Client: Which surface of the target, a bacterial VRR-NUC domain protein, does this minibinder cover?

Consultant: It covers an exposed strand edge and a hydrophobic patch between strands and a helix, bordered by charged side chains. Every structure and outcome here is computed, with nothing measured.

Client: Here is the target: MFKNELKEKDIEKYLRDEIKKVGGIAYKFVSPGNAGVPDRLVLLPGRWSFFVELKAPGKKTRAVQDRQIRKIRNLDFSVLIIDSKKQVDDLVKMIKHHLGVDKNNGIHTT

And the starting binder: MRVTIWALFLVNGRPKLAQESFEVSSEEELLKVVEKILKENSKFFEALISSEEKEIYLLVSSDGGIEEARKIVSEKFKEYFPGFKVETIEN

Structure prediction before any mutation:
């Protein structure tokens, strides 16, 4: 039985690596004195950004995290909740489709 | 099975992603969830509906409204789940 913490860290590494492959950056996000901020800030070409909260599979966000997520969303920034490598793959597919990375290469990669 | 729906829409020409996740027990339940979401979000620009075993990518236009979107979803479900029937949900 996996520890939830180990699965979360593995997913976080996968997110960082996959975002890098599509020309983005997934910085660890820390705000001292502001408990519950999302784990990563994702930056993509074209002034596109959003936050990612990482969870072990099946785990819910806590009240402190929910409060921060609501504050961020109230400013029209996106906060995505990711608890699997499959969800990272889904996110990357949406990013590639919007940025047209596959079209620029002239090769369909799906 | 766990299903995640990703929707992309534009705010002042900039992309914004939205995400919702559900536990569904069957393919029939998945179709009902998709139909409900399309009813409630007629302004979807692009969507990916995903699970461990299946993916359904949608490009849903608000110009055709919910009925056209339901038809498109039904046709896509038949491609992935042959024999699946789409039923209208009544009030």
């Amino acid at each position: 039985m996996f520890k939830n913490e180990l699965k979360e860290k593995d997913i976080e590494k996968y997110l960082r690596d996959e975002i890098k492959k599509v020309g983005g950056i997934a910085y660890k996000f820390v705000s001292p004195g502001n408990a519950g901020v999302p784990d990563r800030l994702v930056l993509l070409p074209g002034r596109w950004s959003f936050f990612v909260e990482l969870k072990a599979p099946g785990k819910k966000t806590r009240a402190v995290q929910d409060r921060q997520i609501r504050k961020i969303r109230n400013l029209d920034f996106s906060v995505l909740i990711i608890d699997s490598k499959k969800q990272v793959d889904d996110l990357v597919k949406m990013i590639k489709h919007h940025l047209g990375v596959d079209k620029n290469n002239g090769i369909h990669t799906t | 099975m766990r299903v995640t729906i990703w929707a992309l829409f534009l705010v002042n020409g900039r992309p914004k992603l939205a995400q919702e996740s559900f536990e569904v027990s069957s393919e029939e339940e998945l179709l009902k969830v998709v139909e409900k979401i399309l009813k409630e979000n007629s302004k979807f620009f692009e969507a990916l509906i995903s699970s461990e075993e299946k993916e359904i990518y949608l490009l849903v236009s608000s110009d055709g409204g919910i009925e056209e979107a339901r038809k498109i979803v039904s046709e896509k479900f038949k491609e992935y789940f042959p024999g699946f029937k789409v039923e209208t949900i009544e009030n």

How do they meet?

Consultant: The binder's second strand hydrogen-bonds along the target's strand edge, while binder Trp6 and Leu17 cover the patch.

Client: What happens in the first trial, with W6H and L17P?

Consultant: The pair is predicted to weaken binding. Binder Trp6 lies against target Leu80, Ile82, Leu91 and Met94 and hydrogen-bonds to Asp90. Binder Leu17 touches target Trp48, Phe50, Leu80 and Met94, and its backbone bonds to Ser78. The variant has no reliable placement. Histidine offers less hydrophobic surface and proline disrupts strands, so either could be responsible.

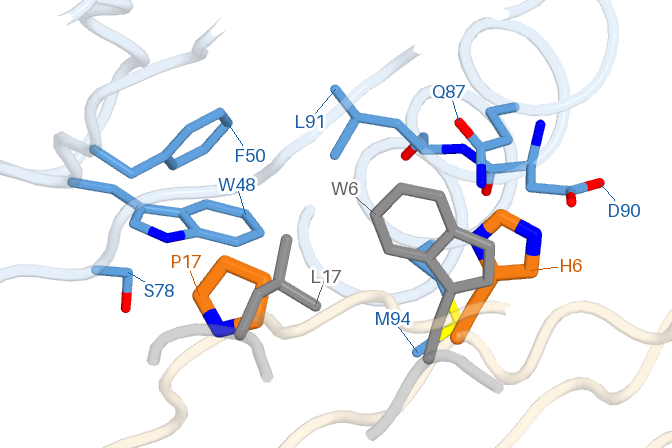
W6H and L17P are laid onto the earlier pose near target Trp48, Ser78 and Met94, with old side chains gray, new ones orange and target residues blue. These views use one predicted model apiece and draw its polar contacts as dashes; the text counts only contacts that most of the models share.

Client: What about K16V, in the second strand?

Consultant: Predicted binding is about the same, so the starting design remains the incumbent, the best so far. Binder Lys16 forms a salt bridge with target Asp76, whereas valine only grazes Ser78. That bridge appears dispensable.

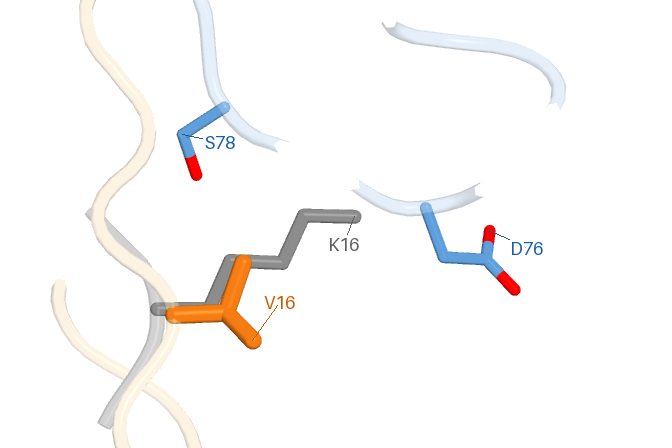
K16V is shown with target Asp76 and Ser78.

Client: And Q19L with N91D?

Consultant: This variant is less likely to bind, by the model. Binder Gln19, in the second strand, hydrogen-bonds to the backbone of target Ile81, while the binder's terminal Asn91 has no lasting contact. Leucine's side chain cannot make that bond, which may explain why the pose becomes uncertain.

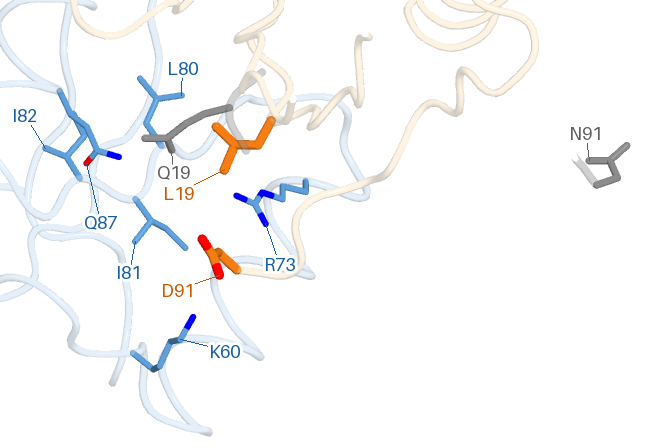
Q19L and N91D are shown with target residues including Leu80, Ile81 and Gln87.

Client: How do R2K and I66P fare?

Consultant: They leave predicted binding essentially unchanged and are not kept. Lysine preserves the salt bridge from the binder's first strand to target Asp83, so either positive side chain seems to serve. Binder position 66, in a loop, makes no stable contact before or after.

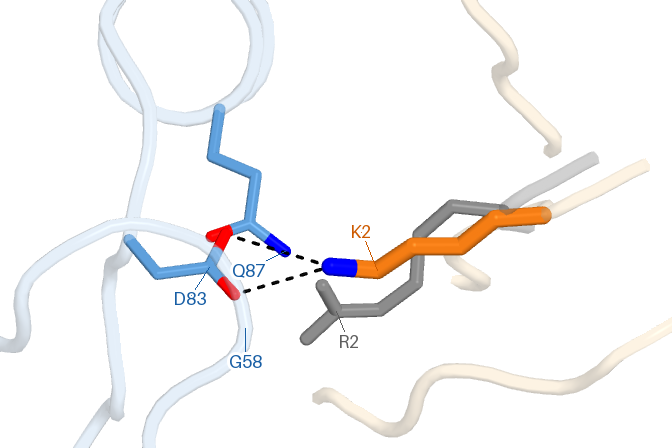
R2K is shown with target Gly58, Asp83 and Gln87.

Client: What comes of W6L with E46M?

Consultant: The variant is about as likely to bind, by the model, and the incumbent stays. In the binder's first strand, leucine still touches target Leu80, Leu91 and Met94 but loses the hydrogen bond to Asp90. In the binder's first helix, Met46 trades a hydrogen bond to target His97 for packing against Met94 and His97. The pose shifts, bringing binder Leu8 onto target Met94 and binder Gln19 onto target Leu80. This new packing may offset the lost ring.

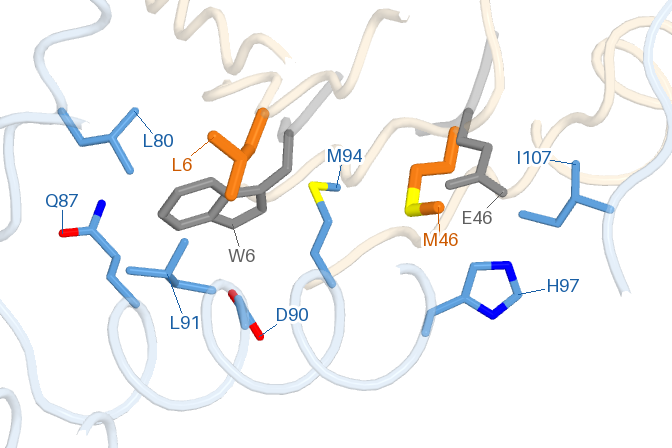
W6L and E46M are shown with target residues including Leu80, Met94 and His97.

Client: What does L17Y do alone?

Consultant: It is predicted to weaken binding, and no dependable pose emerges. Leucine nestles among target Trp48, Phe50, Leu80 and Met94, where tyrosine's larger ring and hydroxyl probably fit poorly.

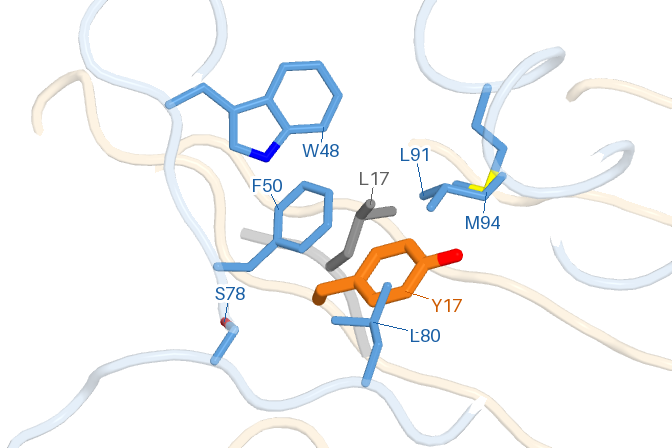
L17Y is shown with target residues including Trp48, Phe50 and Leu80.

Client: And the trial of P15H with E55D?

Consultant: By the model, binding becomes less likely. Binder Pro15, in the second strand, rests against target Trp48 and His98. Binder Glu55, in the third, forms salt bridges with target Lys86 and Lys93. Histidine may pack badly, or the shorter aspartate may fall short, but the variant's placement is too uncertain to tell.

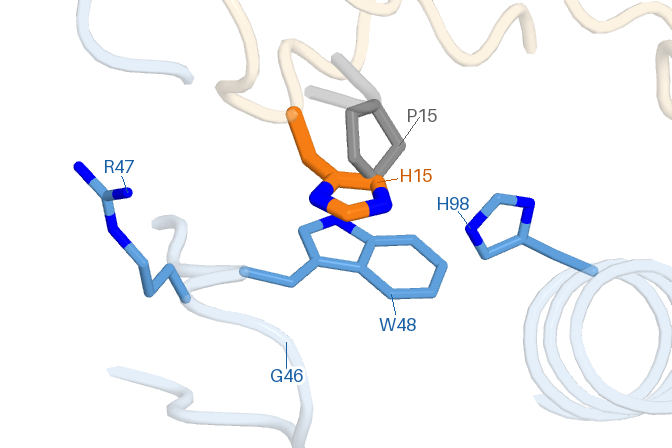
P15H is shown with target Gly46, Arg47, Trp48 and His98.

Client: How about L17E?

Consultant: This mutation is predicted to weaken binding, leaving no settled pose. It puts a carboxylate where leucine meets the target's hydrophobic patch, and stripping water from that charge is presumably costly.

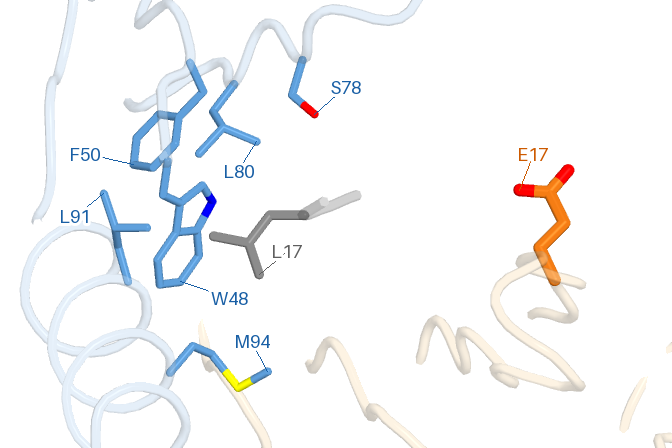
L17E is laid onto the earlier pose near target Trp48, Leu80 and Met94.

Client: What about Q19I with E46Q?

Consultant: Together they make the design less likely to bind, by the model, and its position is unclear. Isoleucine cannot reproduce the side-chain hydrogen bond to target Ile81, whereas glutamine could in principle still bond to target His97. That casts suspicion on Q19I without isolating it.

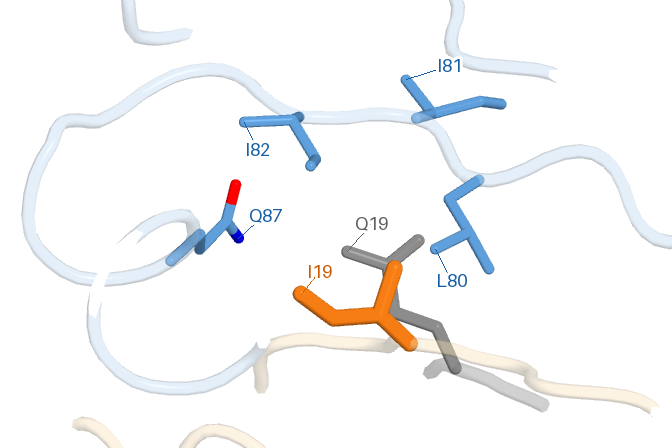
Q19I is shown with target Leu80, Ile81, Ile82 and Gln87.

Client: And L17K?

Consultant: Weaker binding is predicted, with no trustworthy pose. Both charges now fare worse than leucine beside target Trp48 and Leu80, suggesting that the patch prefers a nonpolar partner.

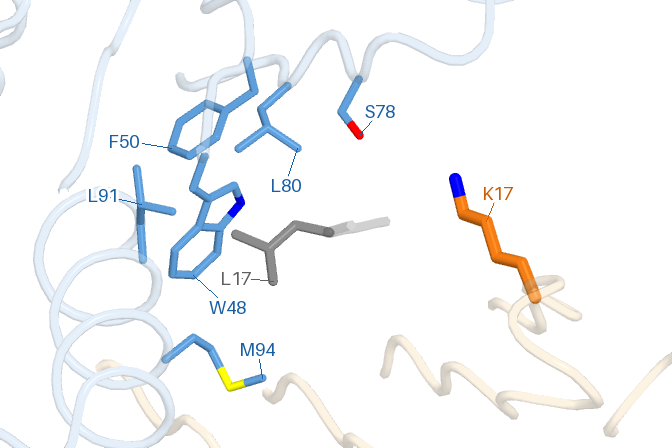
L17K is laid onto the earlier pose near target Trp48, Phe50 and Leu80.

Client: What happens with P15F and K16T?

Consultant: The model makes this variant less likely to bind and cannot place it firmly. It replaces the proline against target Trp48 and His98 and removes the charge facing Asp76. Since K16V is tolerated, the bulky phenylalanine is the likelier cause.

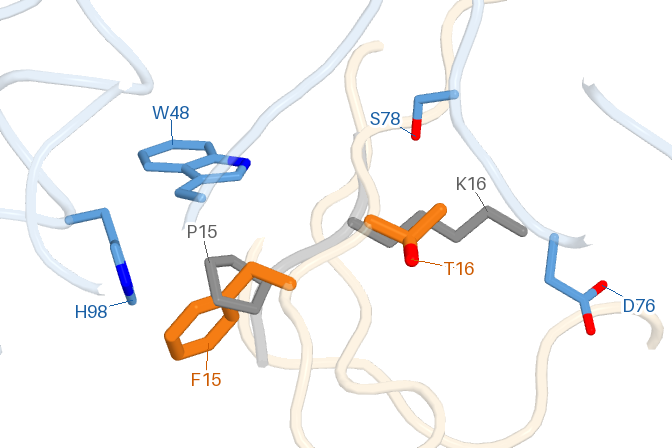
P15F and K16T are shown with target Trp48, Asp76, Ser78 and His98.

Client: How does L17R with S50K turn out?

Consultant: It is predicted to weaken binding, and the new contacts are uncertain. Arginine again brings charge to the hydrophobic patch. Binder Ser50, in a loop, hydrogen-bonds to target Lys86 and Asp90, and a lysine there might also repel Lys86.

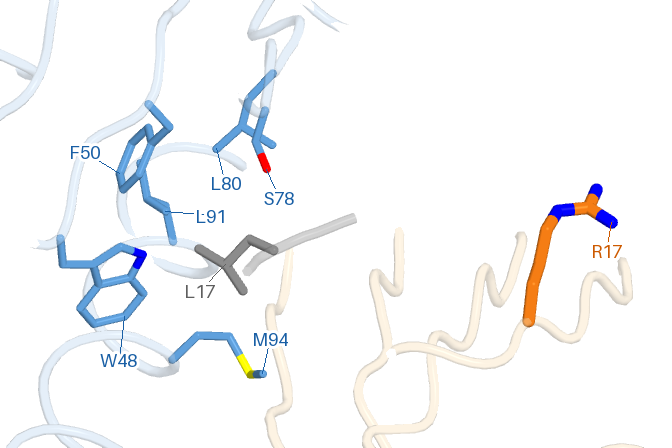
L17R is laid onto the earlier pose near target Trp48, Leu80 and Met94.

Client: What does F22S do?

Consultant: It is predicted to strengthen binding, and this variant becomes the incumbent. Binder position 22 is in the second strand, but neither side chain steadily touches the target. Binder Lys16 gains packing against target Asp76, though that hardly explains the result.

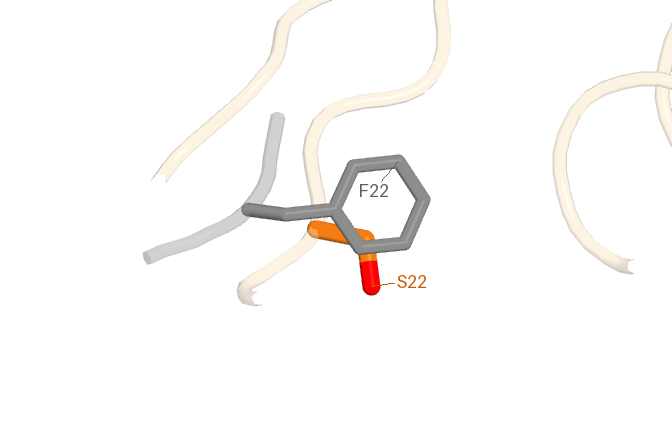
F22S is shown with no target residue near enough to draw.

Client: On that background, what about Q19W with E55S?

Consultant: The design is far less likely to bind, by the model, and has no clear pose. Tryptophan puts a bulky ring where glutamine bonds to target Ile81. Serine gives up the salt bridges to target Lys86 and Lys93, and probably the packing against Lys93. Both changes may contribute.

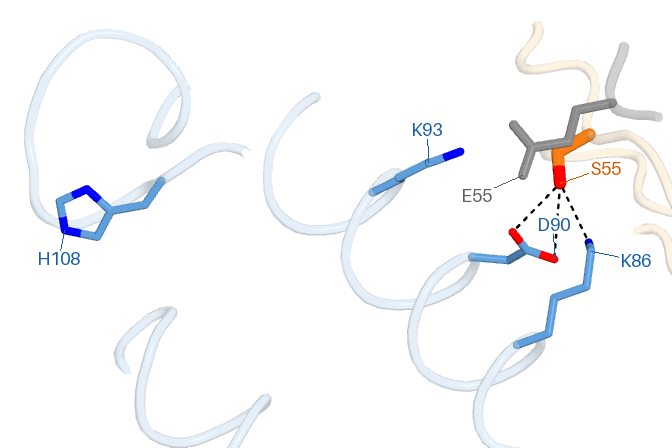
E55S is shown with target Lys86, Asp90, Lys93 and His108.

Client: And R2L with L48F?

Consultant: These mutations are predicted to weaken binding greatly. Leucine cannot keep the salt bridge to target Asp83. Binder Leu48, in a loop, sits against target Asp90 and Met94, where phenylalanine may be too large. The variant cannot be placed reliably, and neither mutation is tried alone.

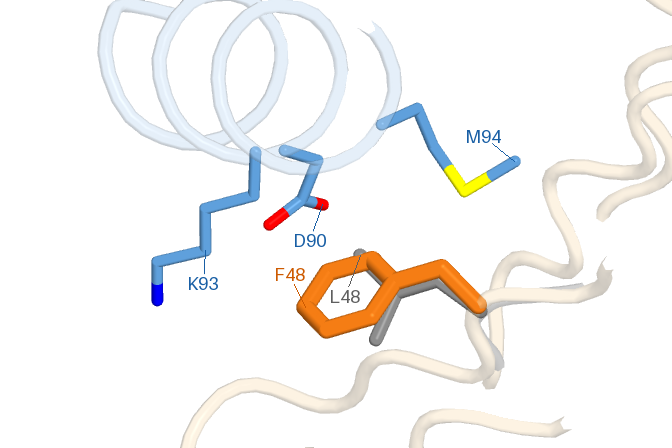
L48F is shown with target Asp90, Lys93 and Met94.

Client: What is the outcome for K16R with Q19Y?

Consultant: Much weaker binding is predicted, without a convincing pose. Arginine retains the charge that pairs with target Asp76, so the stronger suspect is tyrosine, whose ring may crowd the strand edge at target Ile81.

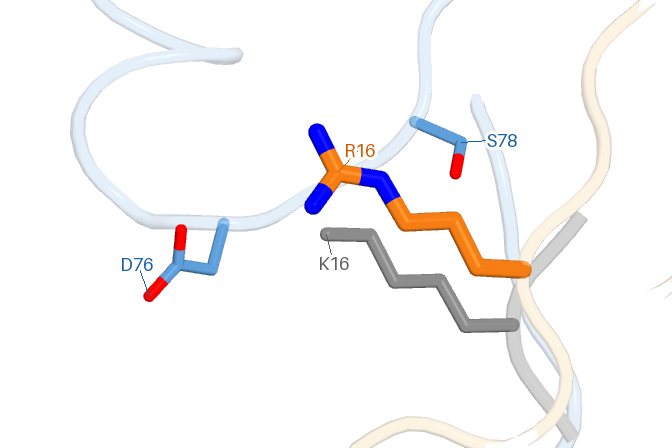
K16R is shown with target Asp76 and Ser78.

Client: How about P15T with Q19L?

Consultant: Binding is far less likely, by the model, and the pose is unresolved. Threonine replaces the ring against target Trp48 and His98, while leucine removes the amide that bonds to Ile81. Both positions feature in earlier setbacks, but always alongside another mutation.

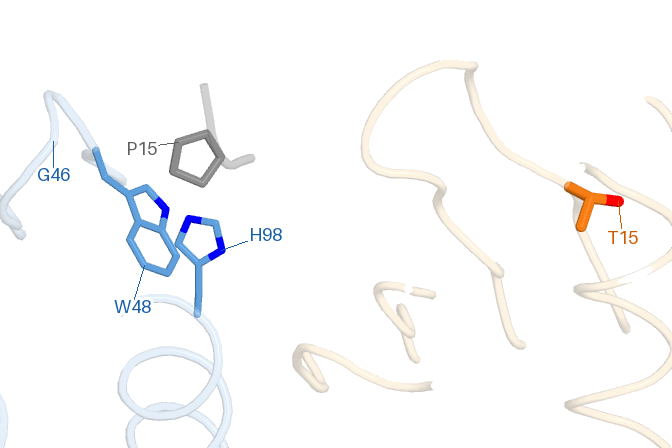
P15T is laid onto the earlier pose near target Gly46, Trp48 and His98.

Client: And Q19N with N91D?

Consultant: This variant is more likely to bind, by the model, and both mutations join F22S in the incumbent. Binder Asn19 keeps the hydrogen bond to the backbone of target Ile81 and adds packing against Leu80. Binder Asp91 has no persistent contact. N91D also accompanies Q19L in an earlier, unfavorable trial, which suggests that the amide matters, although that variant lacks F22S.

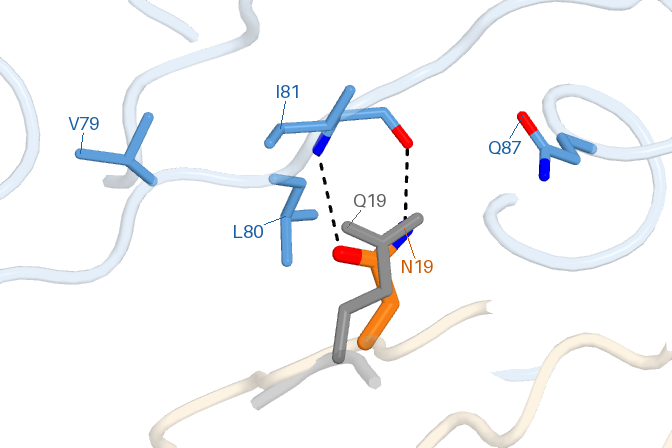
Q19N is shown with target Val79, Leu80, Ile81 and Gln87.

Client: What do I56L and K76Y do?

Consultant: They are predicted to strengthen binding, and both are kept. Binder positions 56, in the third strand, and 76, in the second helix, make no regular target contact before or after, yet the pose shifts. Binder Glu40 gains a salt bridge to target Arg73, while binder Lys43 and Phe44 settle against target Asn74 and Asp76, respectively. Binder Leu17 loses target Phe50, and binder Glu46 loses target His97. Repacking within the binder may be responsible, but neither mutation can be credited alone.

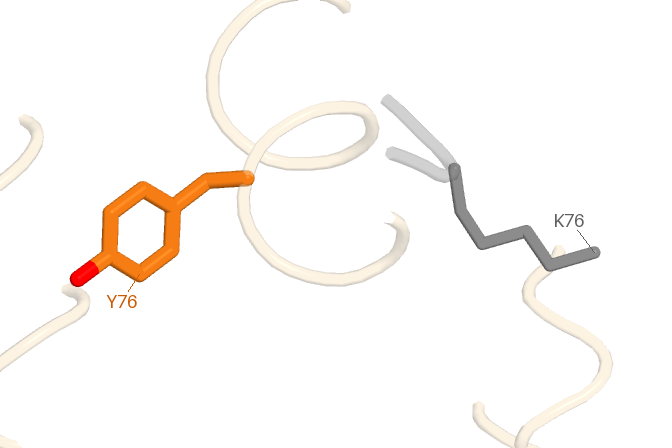
K76Y is shown with the old binder laid onto the new pose and no target residue near enough to draw.

Client: Which design is best overall?

Consultant: The one carrying Q19N, F22S, I56L, K76Y and N91D, which by the model is far more likely to bind than the start. Its sequence is: MRVTIWALFLVNGRPKLANESSEVSSEEELLKVVEKILKENSKFFEALISSEEKELYLLVSSDGGIEEARKIVSEYFKEYFPGFKVETIED

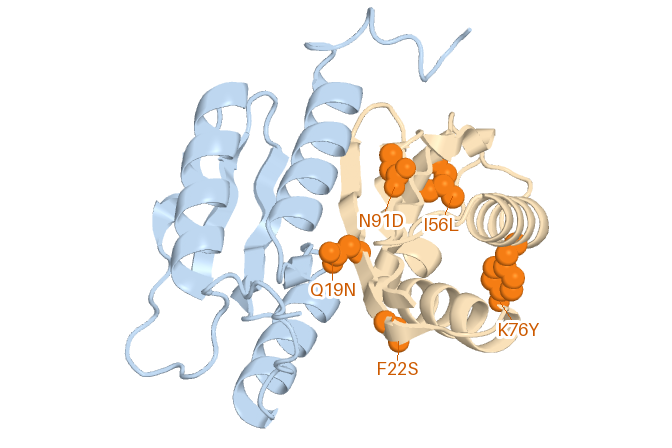
The final complex shows the target in pale blue and the binder in pale orange, with side chains that differ from the start as orange spheres.

Client: So what does this target want from a binder?

Consultant: The predictions favor a hydrophobic center, with binder Leu17 against target Trp48, Leu80 and Met94, and binder Trp6 beside it. Leucine at binder position 6 is tolerated in company with E46M. They also appear to favor compact Pro15 against target Trp48 and His98, and an amide at binder position 19 for the backbone of target Ile81.

Around that center, the final model pairs opposite charges: binder Arg2 with target Asp83, binder Glu20 and Glu40 with target Arg73, and binder Asp91 with target Lys86. The bridge from binder Lys16 seems optional, at least in the starting design.

The predictions argue against charge or tyrosine at binder position 17 and, less directly, against hydrophobic or aromatic replacements at 19. Positions without target contacts also deserve attention, since every predicted gain includes a mutation at one.